# Shaping a nanobody against a Bacteroidota HMA domain

Target, an HMA domain-containing protein from Bacteroidota: MVEVFKTNVEDKIIADKITAELQSMFGGDINYDLDDCDKILRVESDEVIPEKISEVLICKGFICEVLE

Starting nanobody: QVQLQESGGGLVQAGGSLRLSCAASGSLSNIISMGWYRQAPGKQRELVAAIFSPGLAMYANSVKGRFTISRDNAANTVYLQMNSLKPEDTAVYYCNVEKRIRPGYLEDYWGQGTQVTVSS

In silico complex, binder last:
Amino acid sequence: MVEVFKTNVEDKIIADKITAELQSMFGGDINYDLDDCDKILRVESDEVIPEKISEVLICKGFICEVLE
Amino acid sequence: QVQLQESGGGLVQAGGSLRLSCAASGSLSNIISMGWYRQAPGKQRELVAAIFSPGLAMYANSVKGRFTISRDNAANTVYLQMNSLKPEDTAVYYCNVEKRIRPGYLEDYWGQGTQVTVSS
């Protein structure tokens, strides 16, 4: 299962931490494309729960919108 | 600045339980999350559990159903109840606080670590 999110994360250190956290929670392949204007977070895992991913980013003070 | 003091680690037999505590002091405004990471020899530090607000607890898949994170807001203390421990849970456990410094900027604070060893 692949889910893609639009975010407003700008800082690579923050993006790397989010990537590591999501890897621990869901496993699979996590990619953050900060060069994209939408700061794209891509999550490929069998156990993705998009709502929980959004909640983590929102708690950190960022936007997080599922893209289709 | 945030200072973190862990306690509760130790040696336990497989199937046993331990409870870790982490007390935070210093500048405690704008805390986003409190939680626990662990690092086993030869492995990268990984998230174990974090609590973002009363009722939002997140767990690594490997500990889900066995570990419970909780927070005492009045004491600025986070706890990790570890049940049904396995030898693969052996690691140094680090308390972590994530704090918002300004919009878009986060800072992590770490404890010194406490050793948890699970023997068979």

The target's site combined helical residues, including nonpolar I14, M25, V56 and C59 and charged K17, E21, E55 and K60, with loop residues such as D11 and F62. Both chains are numbered sequentially, without an antibody numbering scheme, and all substitutions are in the binder. Every structure and binding outcome here was computed, not measured.

## 1. E98S

Binder E98, in CDR3, formed salt bridges with target K17 and K60, although it lay near the like-charged E21. The serine variant was predicted to associate far less readily than the starting design. It had no reliable pose, suggesting that the two bridges outweighed any repulsion.

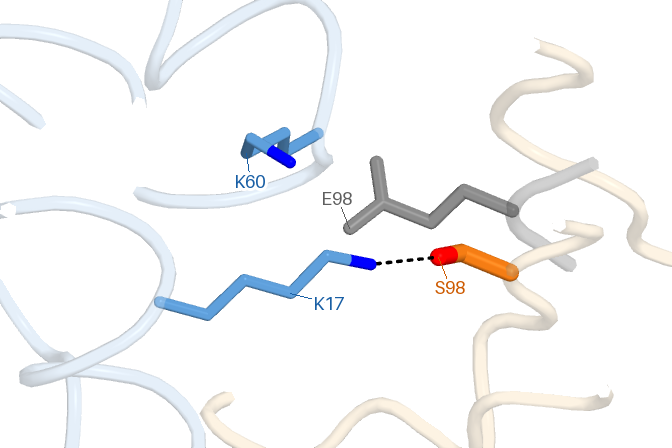
E98S beside target K17 and K60, with the old side chain gray, the new one orange and target residues blue. The close-ups each come from a single predicted structure, whose polar contacts are dashed; the description keeps to bonds found in a majority of the models.

## 2. D108W

D108, also in CDR3, packed against target K17 and formed a salt bridge with it. With tryptophan there, predicted binding was weaker. The complex could not be modelled confidently, but a bulky, neutral ring cannot replace a charge pair.

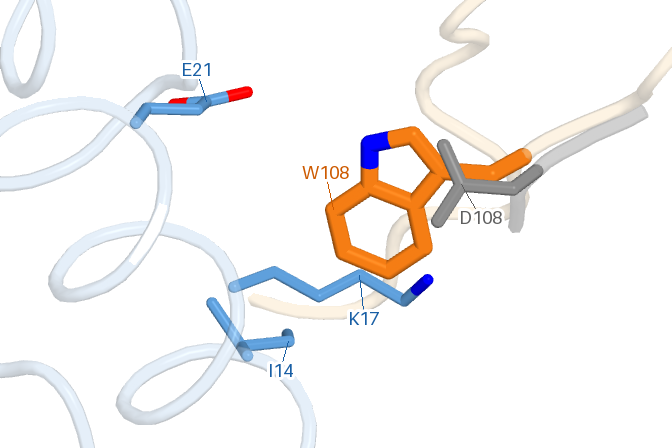
D108W with target I14, K17 and E21.

## 3. D108R

Arginine reversed the charge of the same partner of target K17. The expected grip was far looser, with no dependable pose. A positive side chain probably added repulsion to the loss of the bridge.

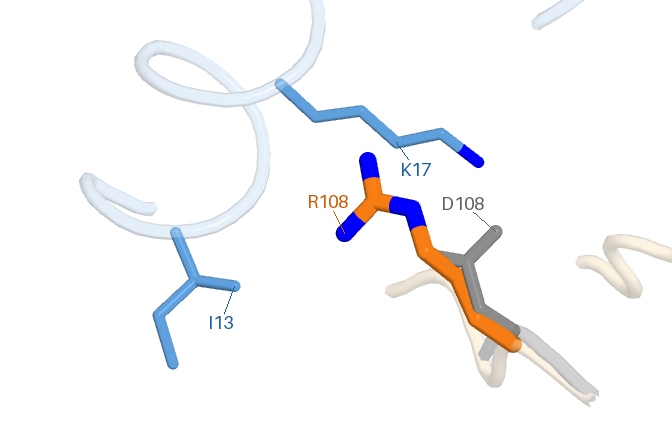
D108R, overlaid on the earlier pose, with target I13 and K17.

## 4. N96M

N96 in CDR3 only grazed target K17. The methionine variant was predicted to associate about as readily as the starting design, which was retained. M96 made no stable contact. Elsewhere, binder L47 and K64 gained contacts with target S24 and E47, respectively, while D108 lost its packing on K17.

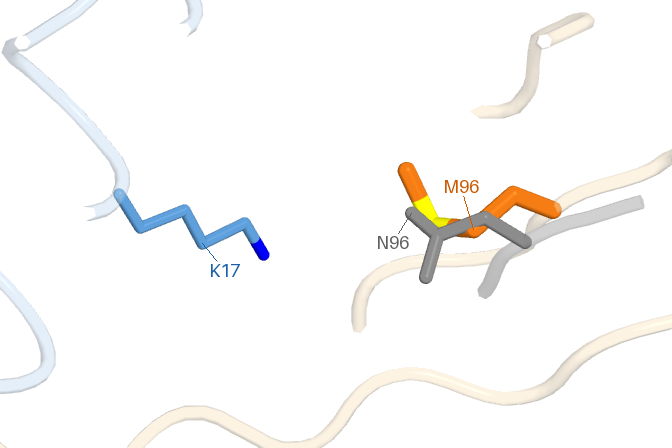
N96M near target K17.

## 5. E98R, Y105R and D108F

These CDR3 substitutions replaced both acids facing the target's lysines, along with Y105, which had no steady contact. Computed binding was much weaker, and the pose was uncertain. Their effects could not be separated, but arginines were unlikely to suit a lysine-bearing patch.

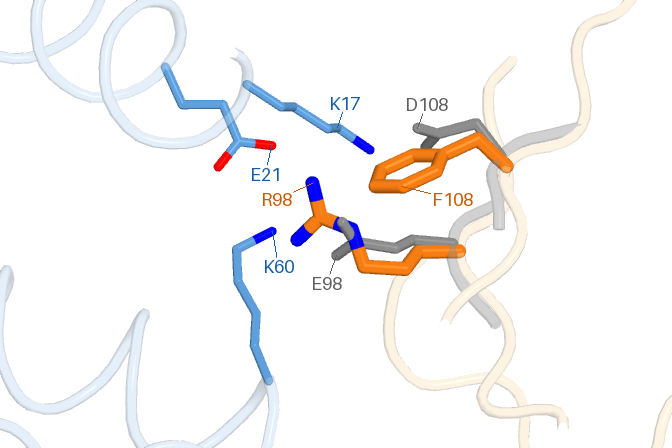
E98R and D108F, overlaid on the earlier pose, with target K17, E21 and K60.

## 6. F52Y

F52 in CDR2 packed against target V56, C59 and K60. Tyrosine gave a tighter predicted grip, and this variant became the best design so far. Y52 hydrogen-bonded to target E21 and packed on M25, V56 and C59, while binder M58 lost contact with V56. The hydroxyl probably helped by adding a polar contact without sacrificing the ring.

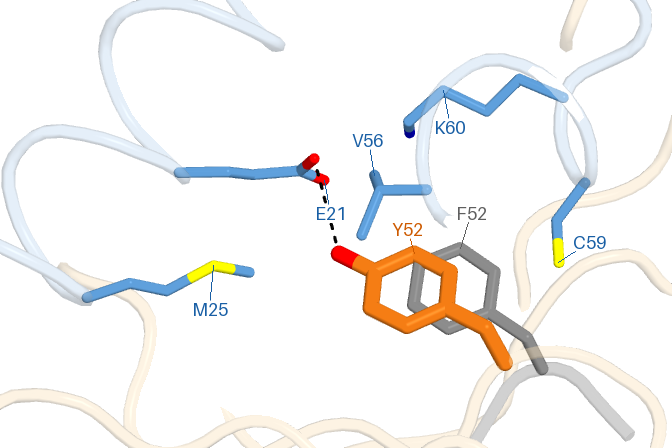
F52Y with target E21, M25, V56, C59 and K60.

## 7. G104L

G104 in CDR3 just brushed target I14 and F62. The leucine variant was predicted to associate more readily than the best design so far and replaced it. L104 packed on target F62, and binder N96 gained a hydrogen bond to K17. Leucine likely supplied a nonpolar surface that glycine could not offer the aromatic ring.

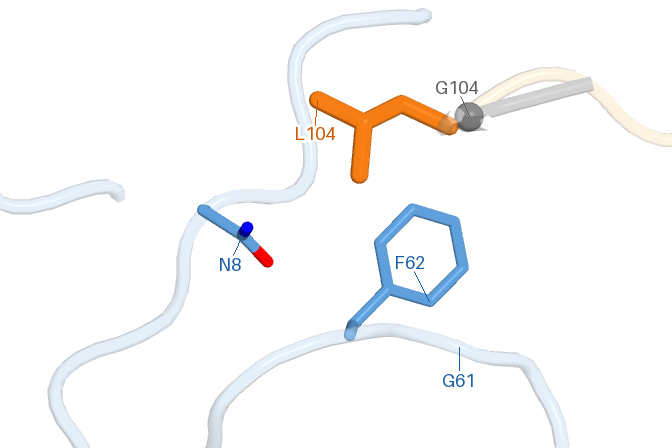
G104L with target N8, G61 and F62.

## 8. A57I

A57 in CDR2 had no consistent target contact. With isoleucine, predicted binding was about as strong as before, and alanine was kept. I57 also made no lasting contact, so its extra bulk apparently had nothing to pack against.

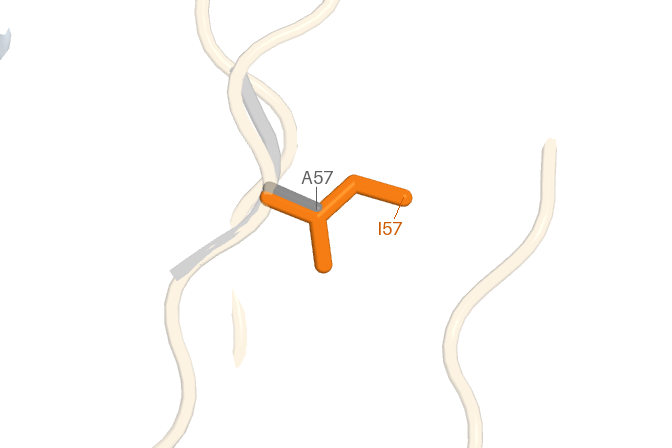
A57I, with no target residue close enough to be drawn.

## 9. Y52H, M58I and L104I

Binder Y52 bonded to target E21 and packed on M25, V56 and C59; M58 in CDR2 touched target M25 and K52; and L104 rested on F62. The triple variant was expected to grip far more loosely than the best design so far. H52 packed only on target C59 and K60, I58 only on M25, and I104 on E10 and F62. Binder L56 also lost contact with target V56. Thinner packing around CDR2 may have contributed, but no substitution was isolated.

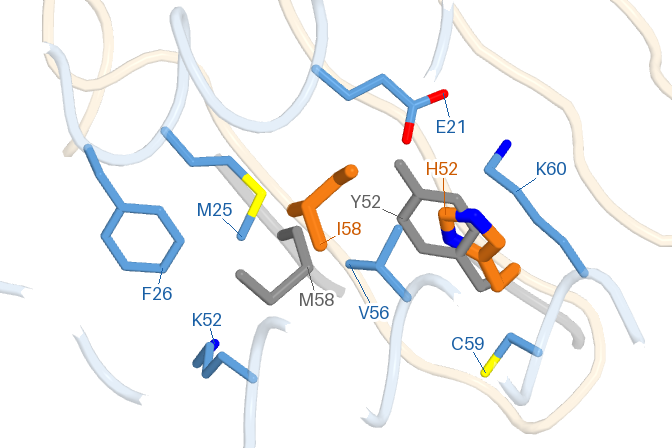
Y52H and M58I with target E21, M25, F26, K52, V56, C59 and K60.

## 10. Y52W, E98I and Y105L

This variant enlarged the ring at binder position 52, removed the acid bridging target K17 and K60, and replaced Y105, which now packed on target D11. Predicted association was far poorer, with no trustworthy pose. Given E98S, the missing acid could have sufficed, leaving the other substitutions hard to judge.

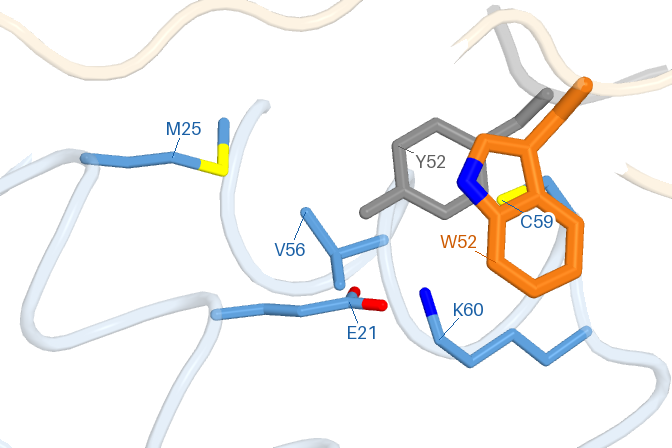
Y52W with target E21, M25, V56, C59 and K60.

## 11. Y52R, M58Q and L106V

Polar residues replaced binder Y52 and M58, both in contact with target M25. Valine shortened L106 in CDR3, which packed on target I14, K60 and F62. Modelled binding was much weaker, and no clear pose emerged. Together, the substitutions probably removed too much nonpolar packing.

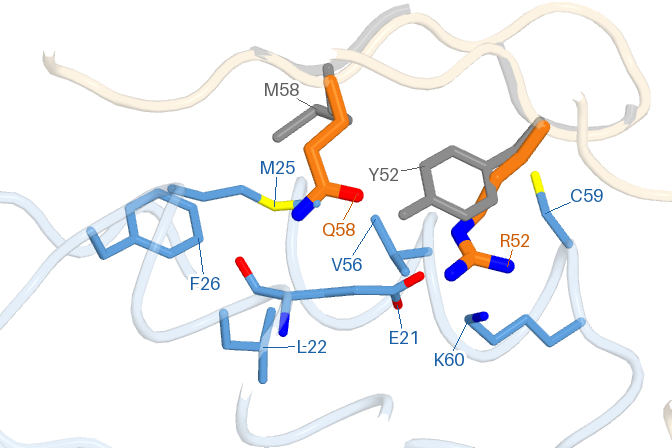
Y52R and M58Q, overlaid on the earlier pose, with target E21, L22, M25, F26, V56, C59 and K60.

## 12. P54S, L56F and M58I

Within CDR2, P54 had no steady contact, L56 packed on target E55, V56 and C59, and M58 touched target M25 and K52. The variant was predicted to grip more tightly and became the best design so far. S54 grazed C59, F56 kept leucine's three partners, and I58 packed on M25. Binder Y52 lost its bond to E21 and now packed on C59 and K60, while framework L47 traded its M25 contact and S24 backbone bond for packing on S24. Phenylalanine may have covered the helix better, although the gain could be assigned only to the set.

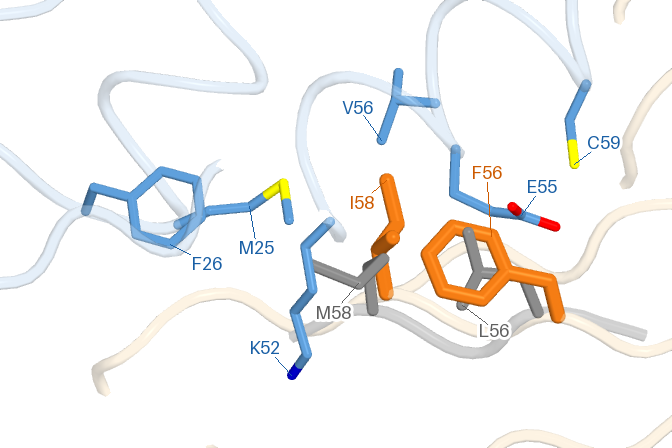
L56F and M58I with target M25, F26, K52, E55, V56 and C59.

## 13. I32L, F56V and I58F

I32 in CDR1 lightly touched target C59 and K60, binder F56 covered target E55, V56 and C59, and I58 met M25. This variant was predicted to associate less readily than the best design so far. L32 packed on K60, the new valine lost target V56, and F58 reached target M25, E55, V56 and C59. Binder Y52 also gained a hydrogen bond to K60. The added contacts did not explain the decline; the ring may have fitted better at position 56.

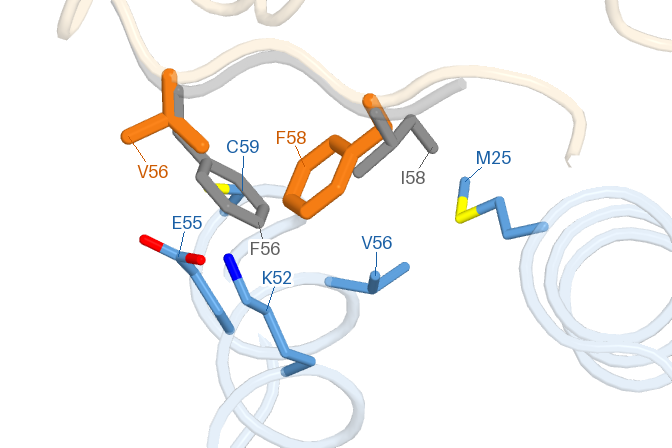
I58F and F56V with target M25, K52, E55, V56 and C59.

## 14. I32N, Y52W and D108S

Binder I32 and Y52 both lay against target C59 and K60, while D108 paired with K17. Replacing all three made predicted binding far weaker and left the pose unresolved. The lost salt bridge was a plausible cause, though tryptophan at position 52 was again not tested alone.

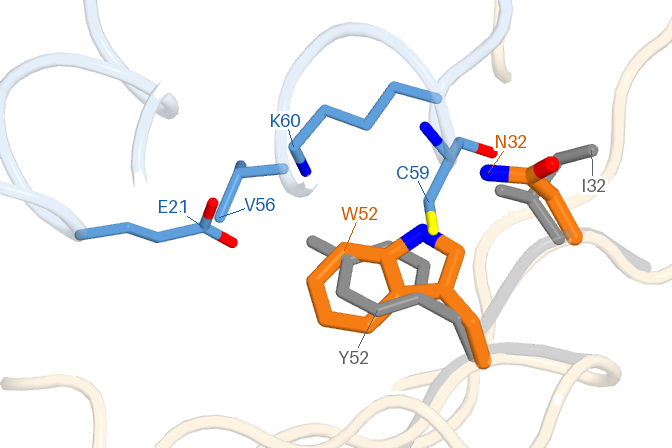
Y52W and I32N, overlaid on the earlier pose, with target E21, V56, C59 and K60.

## 15. F56H

Histidine put a smaller, polar ring where binder F56 packed on target E55, V56 and C59. The expected grip was looser than that of the best design so far. H56 hydrogen-bonded to E55 and still packed on E55 and C59, but lost target V56, while binder Y52 lost K60. The new bond apparently did not repay the lost packing.

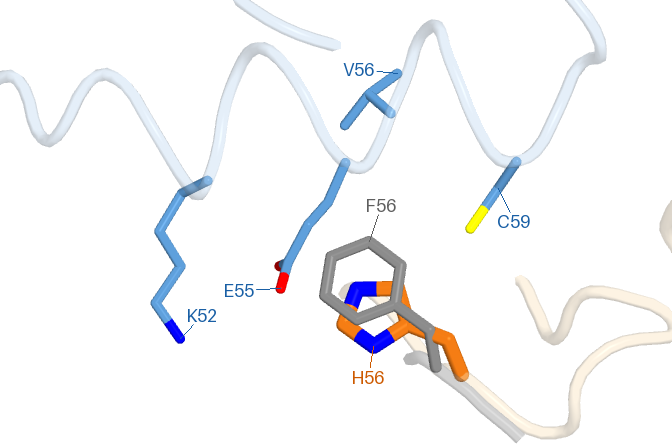
F56H with target K52, E55, V56 and C59.

## 16. N96D

Binder N96 by now hydrogen-bonded to target K17. The aspartate variant was predicted to associate about as readily as the best design so far, so asparagine stayed. D96 formed a salt bridge with K17, which perhaps gained little from another acid when E98 and D108 already paired with it.

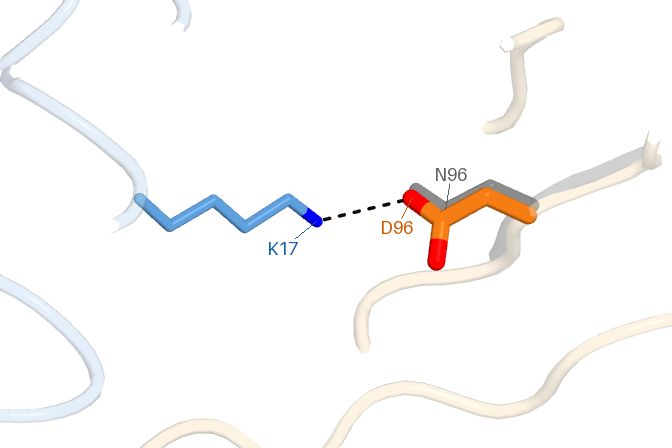
N96D beside target K17.

## 17. E98M

Binder E98 packed on target K17 and bridged K17 and K60. With methionine, computed binding was far weaker. M98 only skimmed target E21 and K60, and binder Y52 lost its packing on K60. Since short serine and long methionine both fared poorly, charge seemed to matter more than length.

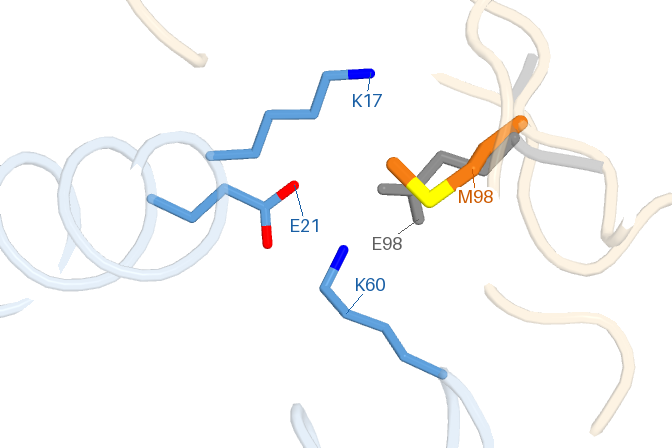
E98M with target K17, E21 and K60.

## What the target favored

The best design overall was variant 12, carrying F52Y, P54S, L56F, M58I and G104L. It had a confidently modelled interface and was predicted to bind far better than the start.

Final sequence: QVQLQESGGGLVQAGGSLRLSCAASGSLSNIISMGWYRQAPGKQRELVAAIYSSGFAIYANSVKGRFTISRDNAANTVYLQMNSLKPEDTAVYYCNVEKRIRPLYLEDYWGQGTQVTVSS

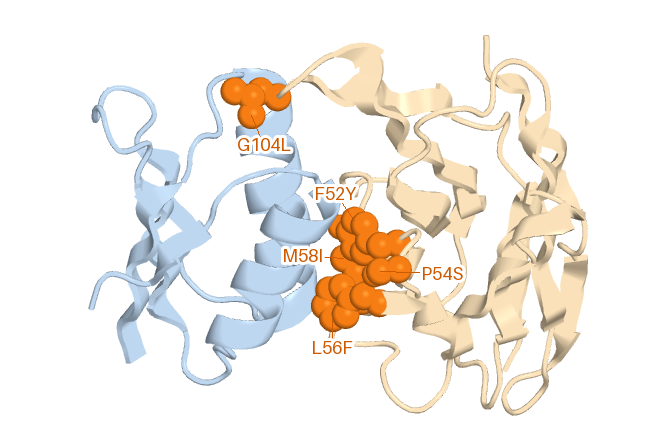
The final complex, with the target pale blue, the binder pale orange and side chains differing from the start as orange spheres.

The predictions favored acids at binder positions 98, between target K17 and K60, and 108, beside K17. Around them, they favored nonpolar packing: leucine at 104 against target F62, tyrosine at 52 against C59 and K60, and phenylalanine at 56 over E55, V56 and C59. Binder I58 met target M25, and L106 met I14 and K60, though neither position was tested alone. Framework Y37, L47, A60 and N61 completed the interface around target E21 and S24, but were never varied.

The predictions argued against neutralizing or reversing either acid, or trading the phenylalanine's packing for a hydrogen bond. Extra bulk at position 57 and another acid at 96 brought no computed benefit.